Mutational analysis of a minibinder designed against YceD

Target, the large ribosomal RNA subunit accumulation protein YceD from Gammaproteobacteria: MFSGQLPPYLEPRKFADQERVIEGEARVGDLPRLREYRESQDQPVRVSLAFGRDEDGHRCVRGQVETTLVLICQRCLEPVHQRILANVDLTMVWSEEQAKALPAHLDPLLVTEERLPLADVLEEELLLAMPLVALHDQCPNPLPDTRDDGEDGEGRDKDNPDNPFAVLAQLKGRRK

Starting binder, 76 residues in three helices: PSEEELAELKKELKRVAKAMLREFRKKYGSDELSPEEEEALYPYRIALREADSPEEMRRKIREFREYKEEWVRENQ

Backbone model:
């Protein structure tokens, strides 16, 4: 629940016209799409978003969303506290047609209703800012050096048979 | 130069990924992360990590668009 400083719903057009700034904290547990990060549910999500217009007159929202997630370090397989910083720079559009027509360097925020859940924006920006691989700077329990004992073998979980790009390439039948 | 072009292409990849996520939400709803959204986020993150030139990033963007177009066609 976004108690105190953050509105649970945005009114993007109105907020942009008012040049509104929203600042505050949520919890990862307030974001349904981040439920799977069970060890992270109490982590704060810091939000700073400024609504307004860009140099070309487009209504936009800009700022930052930051949290820390407890992920698994892919070097040592122990928990790591991974900082996630999403730089928000979204341009409001009012239809799918406008979203498709938006110049390629601009990132659309599709606004089809008067109100938009704040959680939807936070979740999407955080999910897109997450790294593929989380690593400690210095692992607390390093795995054994595989160079001496495992030169014929590689690291452990190398293959991922559920890779969508691999499946998609197979369905197309040919590779370039 | 090529670093700046690559950064701009990463913005384009993000835009394509978001368009795909919107298609999934139209079909499956928006209350929780769907398996299809997870499937799209994984190759998106791989592309960001592995594409180290503008040409390779353009290829990844094209592949992602083709995947989205095929998925939409099959689920319309």
């Amino acid at each position: 629940m976004f108690s105190g400083q953050l509105p649970p719903y945005l009114e993007p057009r109105k907020f942009a016209d008012q040049e509104r700034v929203i600042e505050g904290e949520a919890r990862v547990g307030d974001l349904p799409r981040l439920r799977e990060y069970r060890e992270s549910q109490d982590q704060p999500v810091r939000v700073s978003l400024a609504f307004g217009r860009d140099e070309d007159g487009h209504r936009c929202v800009r700022g930052q969303v930051e949290t820390t997630l407890v992920l698994i370090c892919q070097r040592c397989l122990e928990p790591v506290h991974q900082r996630i910083l999403a730089n928000v720079d979204l341009t409001m559009v009012w239809s799918e047609e406008q979203a498709k027509a938006l110049p390629a360097h601009l990132d659309p925020l599709l606004v089809t209703e008067e109100r938009l859940p704040l959680a939807d924006v936070l979740e999407e920006e955080l999910l897109l800012a997450m790294p593929l691989v989380a690593l400690h700077d210095q692992c607390p329990n390093p795995l054994p050096d595989t160079r001496d004992d495992g030169e014929d073998g590689e690291g452990r979980d190398k293959d991922n048979p559920d890779n969508p790009f691999a499946v998609l390439a197979q369905l197309k039948g040919r590779r370039k | 130069p090529s670093e700046e072009e690559l950064a701009e292409l990463k913005k384009e990849l993000k835009r394509v990924a978001k368009a795909m996520l919107r298609e999934f939400r139209k079909k499956y709803g928006s209350d929780e992360l769907s398996p299809e959204e997870e499937e799209a986020l994984y190759p998106y993150r791989i592309a960001l990590r592995e594409a180290d030139s503008p040409e390779e990033m353009r290829r990844k963007i094209r592949e992602f668009r083709e995947y989205k177009e095929e998925w939409v066609r099959e689920n319309q």

The site on the target combined a nonpolar stretch (L127, L128, M130 and L132) with acidic residues (E96, D107, E124 and E125), a loop around H105 and another around R33. In the starting design, binder K14, K18, R22, R25 and K26 on helix 1 formed salt bridges with the acidic residues, while helix 2 lay along the nonpolar stretch. All structures and binding outcomes described here were computed, and none was tested in the laboratory. Each design was built on and compared with the baseline, meaning the best design up to that point. Mutations always refer to the binder.

The design carrying E8->L scored above the starting sequence and became the baseline. The glutamate, on helix 1, had only grazed target H105, whereas leucine rested against it. An aliphatic side chain probably suited this edge of the site better than a carboxylate, which is costly to remove from water.

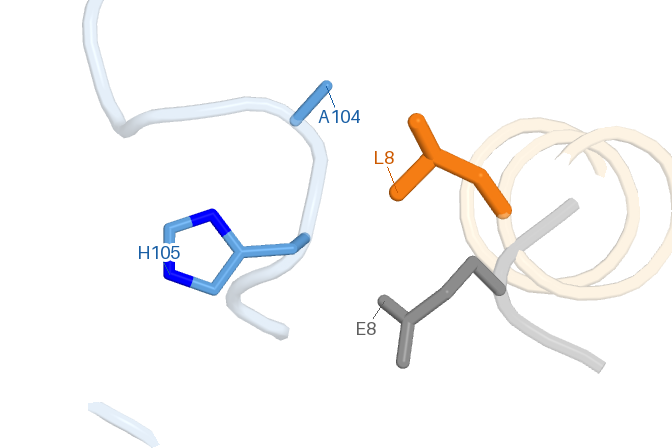
E8->L beside target A104 and H105, with the old side chain in gray, the new one in orange and target residues in blue. Dashes in these pictures mark polar contacts in a single prediction; some don't hold up in repeat predictions, and the text doesn't count them.

E39->M and Y44->W, both on helix 2, together ranked far worse than the baseline and were discarded. Methionine reached target L168, which the glutamate had not engaged, and tryptophan lay against target L128 as tyrosine had. Binder L21 also gained contact with L128, but binder K18 lost its hydrogen bond to the backbone of target P108. The larger ring may have disturbed the fit nearby, although neither mutation was examined alone.

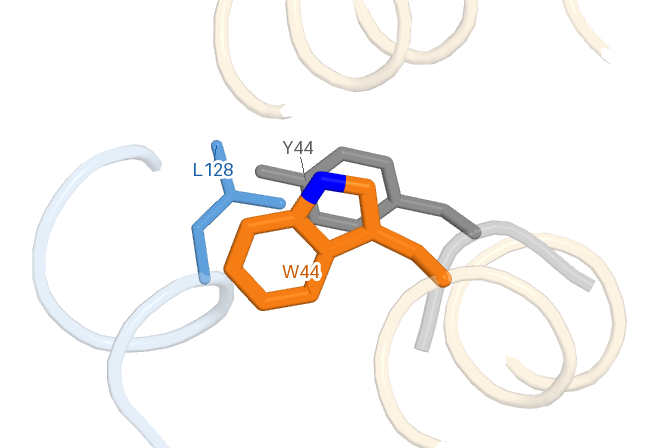
Y44->W next to target L128.

Combining L8->Y with F64->L gave a design predicted to bind worse, so the baseline stood. Tyrosine kept the contact with target H105, and position 64 on helix 3 made no lasting contact in either form. Elsewhere, new polar interactions appeared, including a salt bridge from binder K18 to target E124, while binder R22 and L41 came away from target L110 and L127, respectively. The lost packing may have outweighed those gains, but it could not be traced to one mutation.

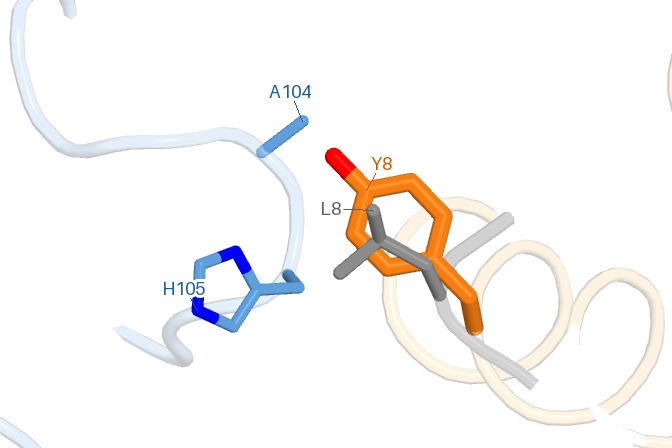
L8->Y with target A104 and H105.

With R22->F and R59->K, the design scored far below the baseline and was dropped. On helix 1, R22 had formed a salt bridge with target E96 and leaned on target L110, whereas R59 on helix 3 had no regular partner on the target. The variant could not be placed reliably, leaving its contacts unknown. A rigid aromatic ring beside E96 was one plausible cause, though an effect of K59 could not be excluded.

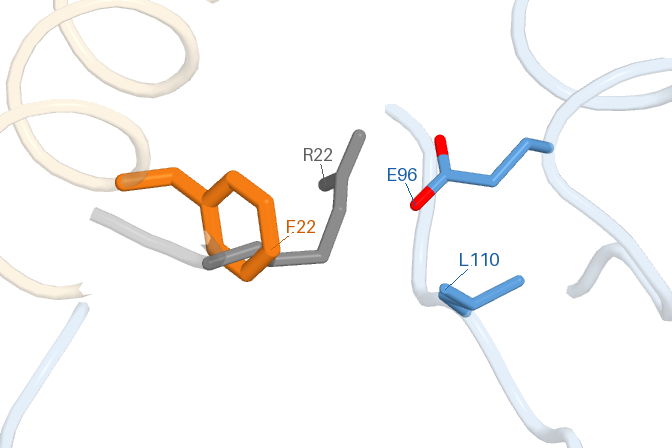
R22->F near target E96 and L110.

The single mutation R45->W ranked far worse and was not kept. From helix 2, the arginine had donated a hydrogen bond to the backbone of target L127 and lain across target M130 and L132. With tryptophan, no dependable binding arrangement emerged. Arginine offers a flexible hydrocarbon stem and a polar tip, a combination that probably fitted this spot in a way that a bulky indole could not.

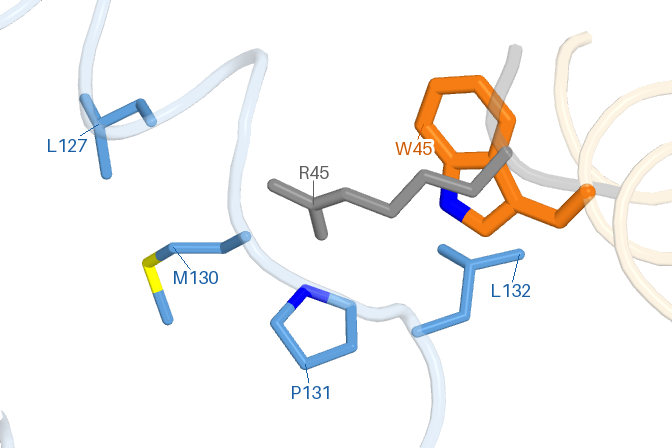
R45->W among target L127, M130, P131 and L132.

L21->M on helix 1 and I46->M on helix 2 scored about level with the baseline, which was retained. M21 settled against target E124 and L128, which leucine had only brushed. M46 preserved the contact with target L132, and binder Y42 picked up target V167. The added contacts brought no evident net benefit.

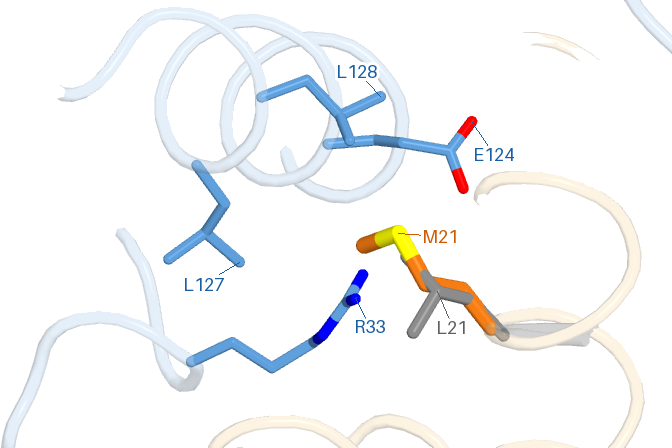
L21->M with target R33, E124, L127 and L128.

Introducing E38->Q and E39->K on helix 2 left predicted binding essentially unchanged, and neither was carried forward. Glutamine replaced a close approach of like charges with a hydrogen bond to target E36, while position 39 remained without a consistent partner. Relieving that repulsion looked favorable, but such interactions may count for little where water screens them.

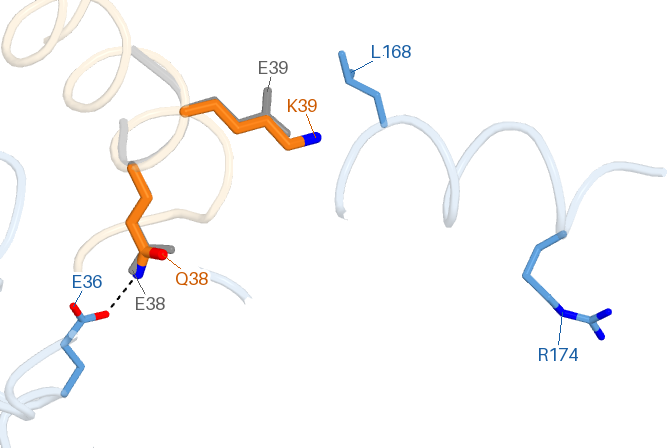
E38->Q and E39->K near target E36, L168 and R174.

The R15->W design was predicted to bind worse and was set aside. This helix 1 arginine had hydrogen-bonded to the backbone of target A99, L102, P103 and L106 while resting against L102 and P108. Tryptophan contacted target A99 and P108 without those hydrogen bonds, and the binder shifted on the target. The loop's backbone carbonyls apparently favored a guanidinium group, which can donate hydrogen bonds in several directions.

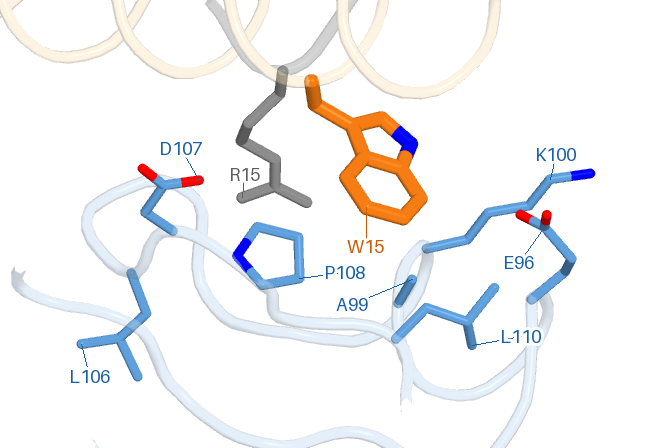
R15->W beside target A99, K100, L106, D107 and P108.

L21->F together with I46->R ranked better, and both joined L8 in the new baseline. Phenylalanine turned a marginal contact with target L128 into a full one, and arginine stayed against target L132. Binder M20 gained contact with target F165, while binder L33 lost target L127. The ring may have covered L128 more effectively, with the arginine stem standing in for isoleucine, but the contributions were not separated.

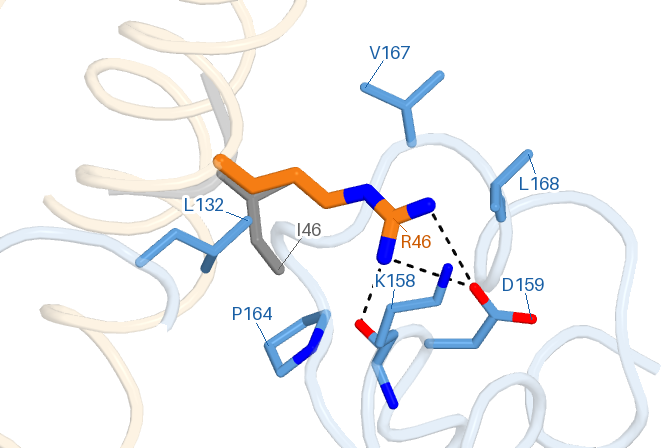
I46->R with target L132, D159, P164 and V167.

E50->L on helix 2 made no appreciable difference to the ranking and was not adopted. Neither side chain engaged the target consistently, which probably explained the neutral result. The contact between binder M20 and target F165 disappeared at no apparent cost.

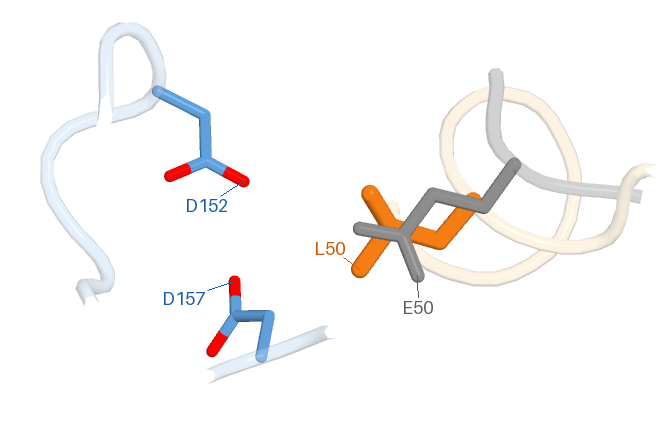
E50->L with target D152 and D157.

A design combining G29->P, A40->V and P43->E scored above the baseline and replaced it. Position 29, in the loop after helix 1, stayed off the target. On helix 2, V40 came just within reach of target F165, and E43 lay against target P164 and F165, where proline had contacted only F165. Binder E36 gained a salt bridge to target R175, and binder F21 and D31 reached target E124 and P32, respectively. Removing a proline from a helix and placing one in a loop could have steadied the backbone, although no single mutation could be credited.

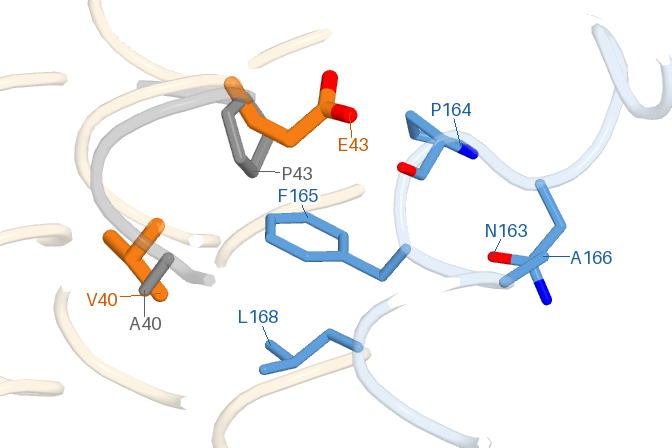
P43->E and A40->V near target P164, F165 and L168.

Y28->F, R49->F and E50->K were jointly predicted to bind far worse, and the baseline was kept. Y28, in the binder's loop, had contacted target R175, and R49 on helix 2 had contacted target L132, while E50 had no stable partner. The modeled placement of the variant was too uncertain to assign new contacts. Loss of the tyrosine hydroxyl, a stiff ring at position 49 or the charge reversal at position 50 could each have contributed.

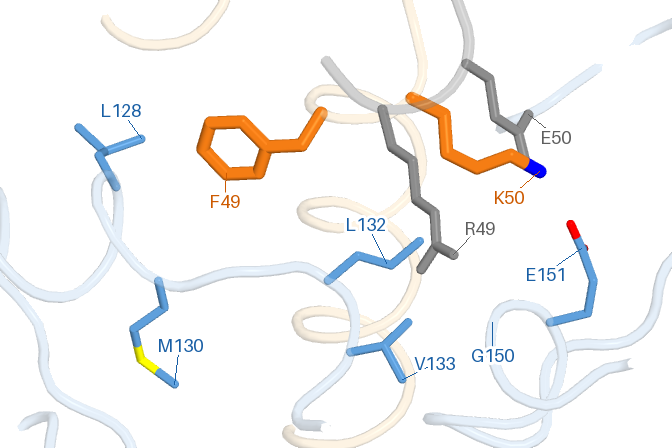
R49->F and E50->K, with the variant overlaid on the earlier design's pose, near target L128, M130, L132 and V133.

The pair L8->I and W71->L ranked on a par with the baseline and was not retained. Isoleucine gave up the contact with target H105 and only skimmed target A104. On helix 3, leucine lost the tryptophan's faint contact with target K172. Binder P35 gained target L171, and binder E23 approached the like-charged target E96. Close packing against H105 thus appeared dispensable in this setting.

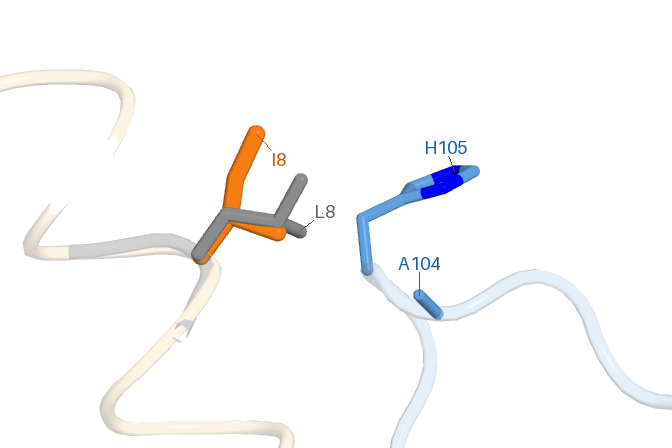
L8->I beside target A104 and H105.

With R22->Q, E36->S and E39->H, the design scored about the same, leaving the baseline in place. Q22 lost the salt bridge to target E96 and kept only slight contact with target L110. On helix 2, S36 lost the salt bridge to target R175, and H39 lost the contact that glutamate had by then formed with target L168. Binder K26 paired with E96 instead, perhaps compensating. Loss of the R22 salt bridge alone was therefore unlikely to explain the earlier result with F22 and K59.

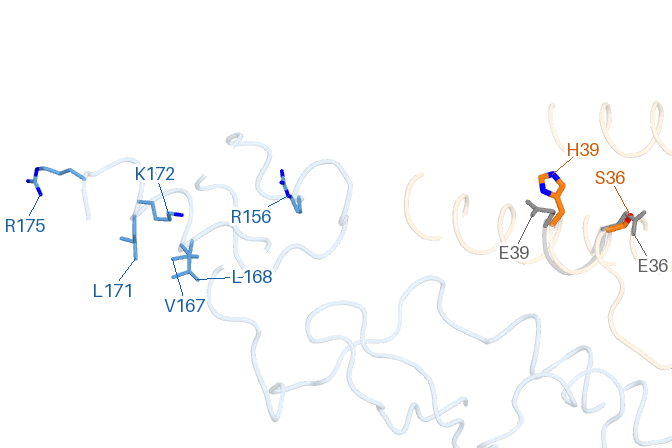
E39->H and E36->S near target L168, L171, K172 and R175.

For Y67->F on helix 3, predicted binding was similar to that of the baseline, and tyrosine was kept. Tyrosine had contacted target F165 and L168, whereas phenylalanine contacted target L168 and L171. Either ring seemed adequate for this nonpolar surface, with little role for the hydroxyl.

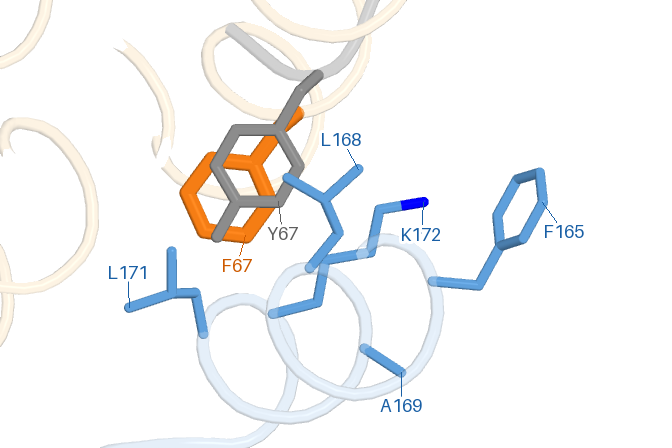
Y67->F among target F165, L168 and L171.

E74->Q, near the end of helix 3, ranked neither better nor worse and was not taken forward. A salt bridge to target K172 gave way to glancing contacts with target A169 and K172, suggesting that this peripheral charge pair contributed little.

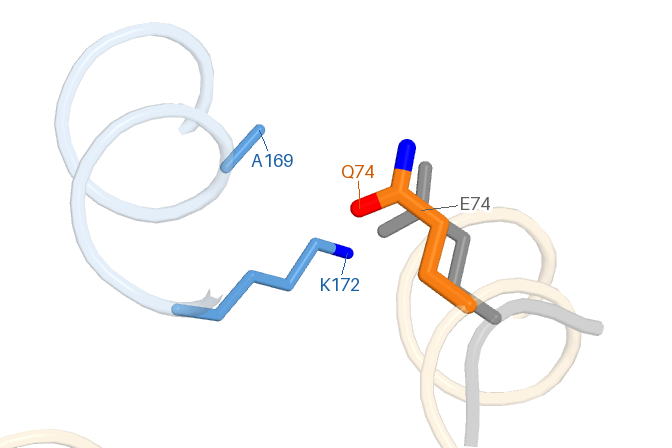
E74->Q with target A169 and K172.

The best design overall carried E8->L, L21->F, G29->P, A40->V, P43->E and I46->R. It ranked far better than the starting design, and its interface was predicted with confidence.

Final binder sequence: PSEEELALLKKELKRVAKAMFREFRKKYPSDELSPEEEEVLYEYRRALREADSPEEMRRKIREFREYKEEWVRENQ

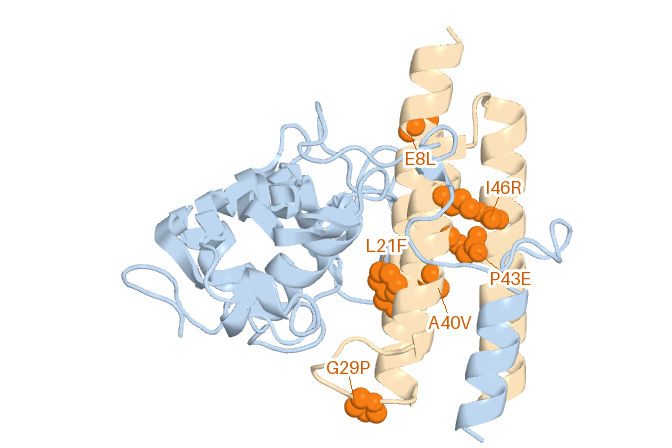
The final complex, with the target in pale blue, the binder in pale orange and side chains that differ from the start as orange spheres.

Taken together, the predictions favored a binder with a basic face on helix 1, where K14, K18 and R25 paired with target D107, E124 and E125. They also favored arginine at binder positions 15 and 45, where it bonded to the target backbone and lay against nonpolar side chains. These two positions had the most direct support, since each ranked worse when changed alone. Target L127, L128 and L132 were covered by nonpolar or aromatic binder residues (F21, L33, L41, Y42 and Y44) and by the long side chains of R46 and R49. Binder E43, F64 and Y67 met the target surface around F165, and position 67 accepted phenylalanine as well. Leucine was preferred to glutamate at binder position 8, whereas F21 with R46, and P29 with V40 and E43, were supported only as groups.

The predictions disfavored tryptophan at binder positions 15 and 45, along with the combinations that contained Y8, F22, W44 or F49, so added aromatic bulk was often a liability despite the result with F21. Changing the outlying charge interactions at binder positions 36, 38 and 74 made little difference to predicted binding.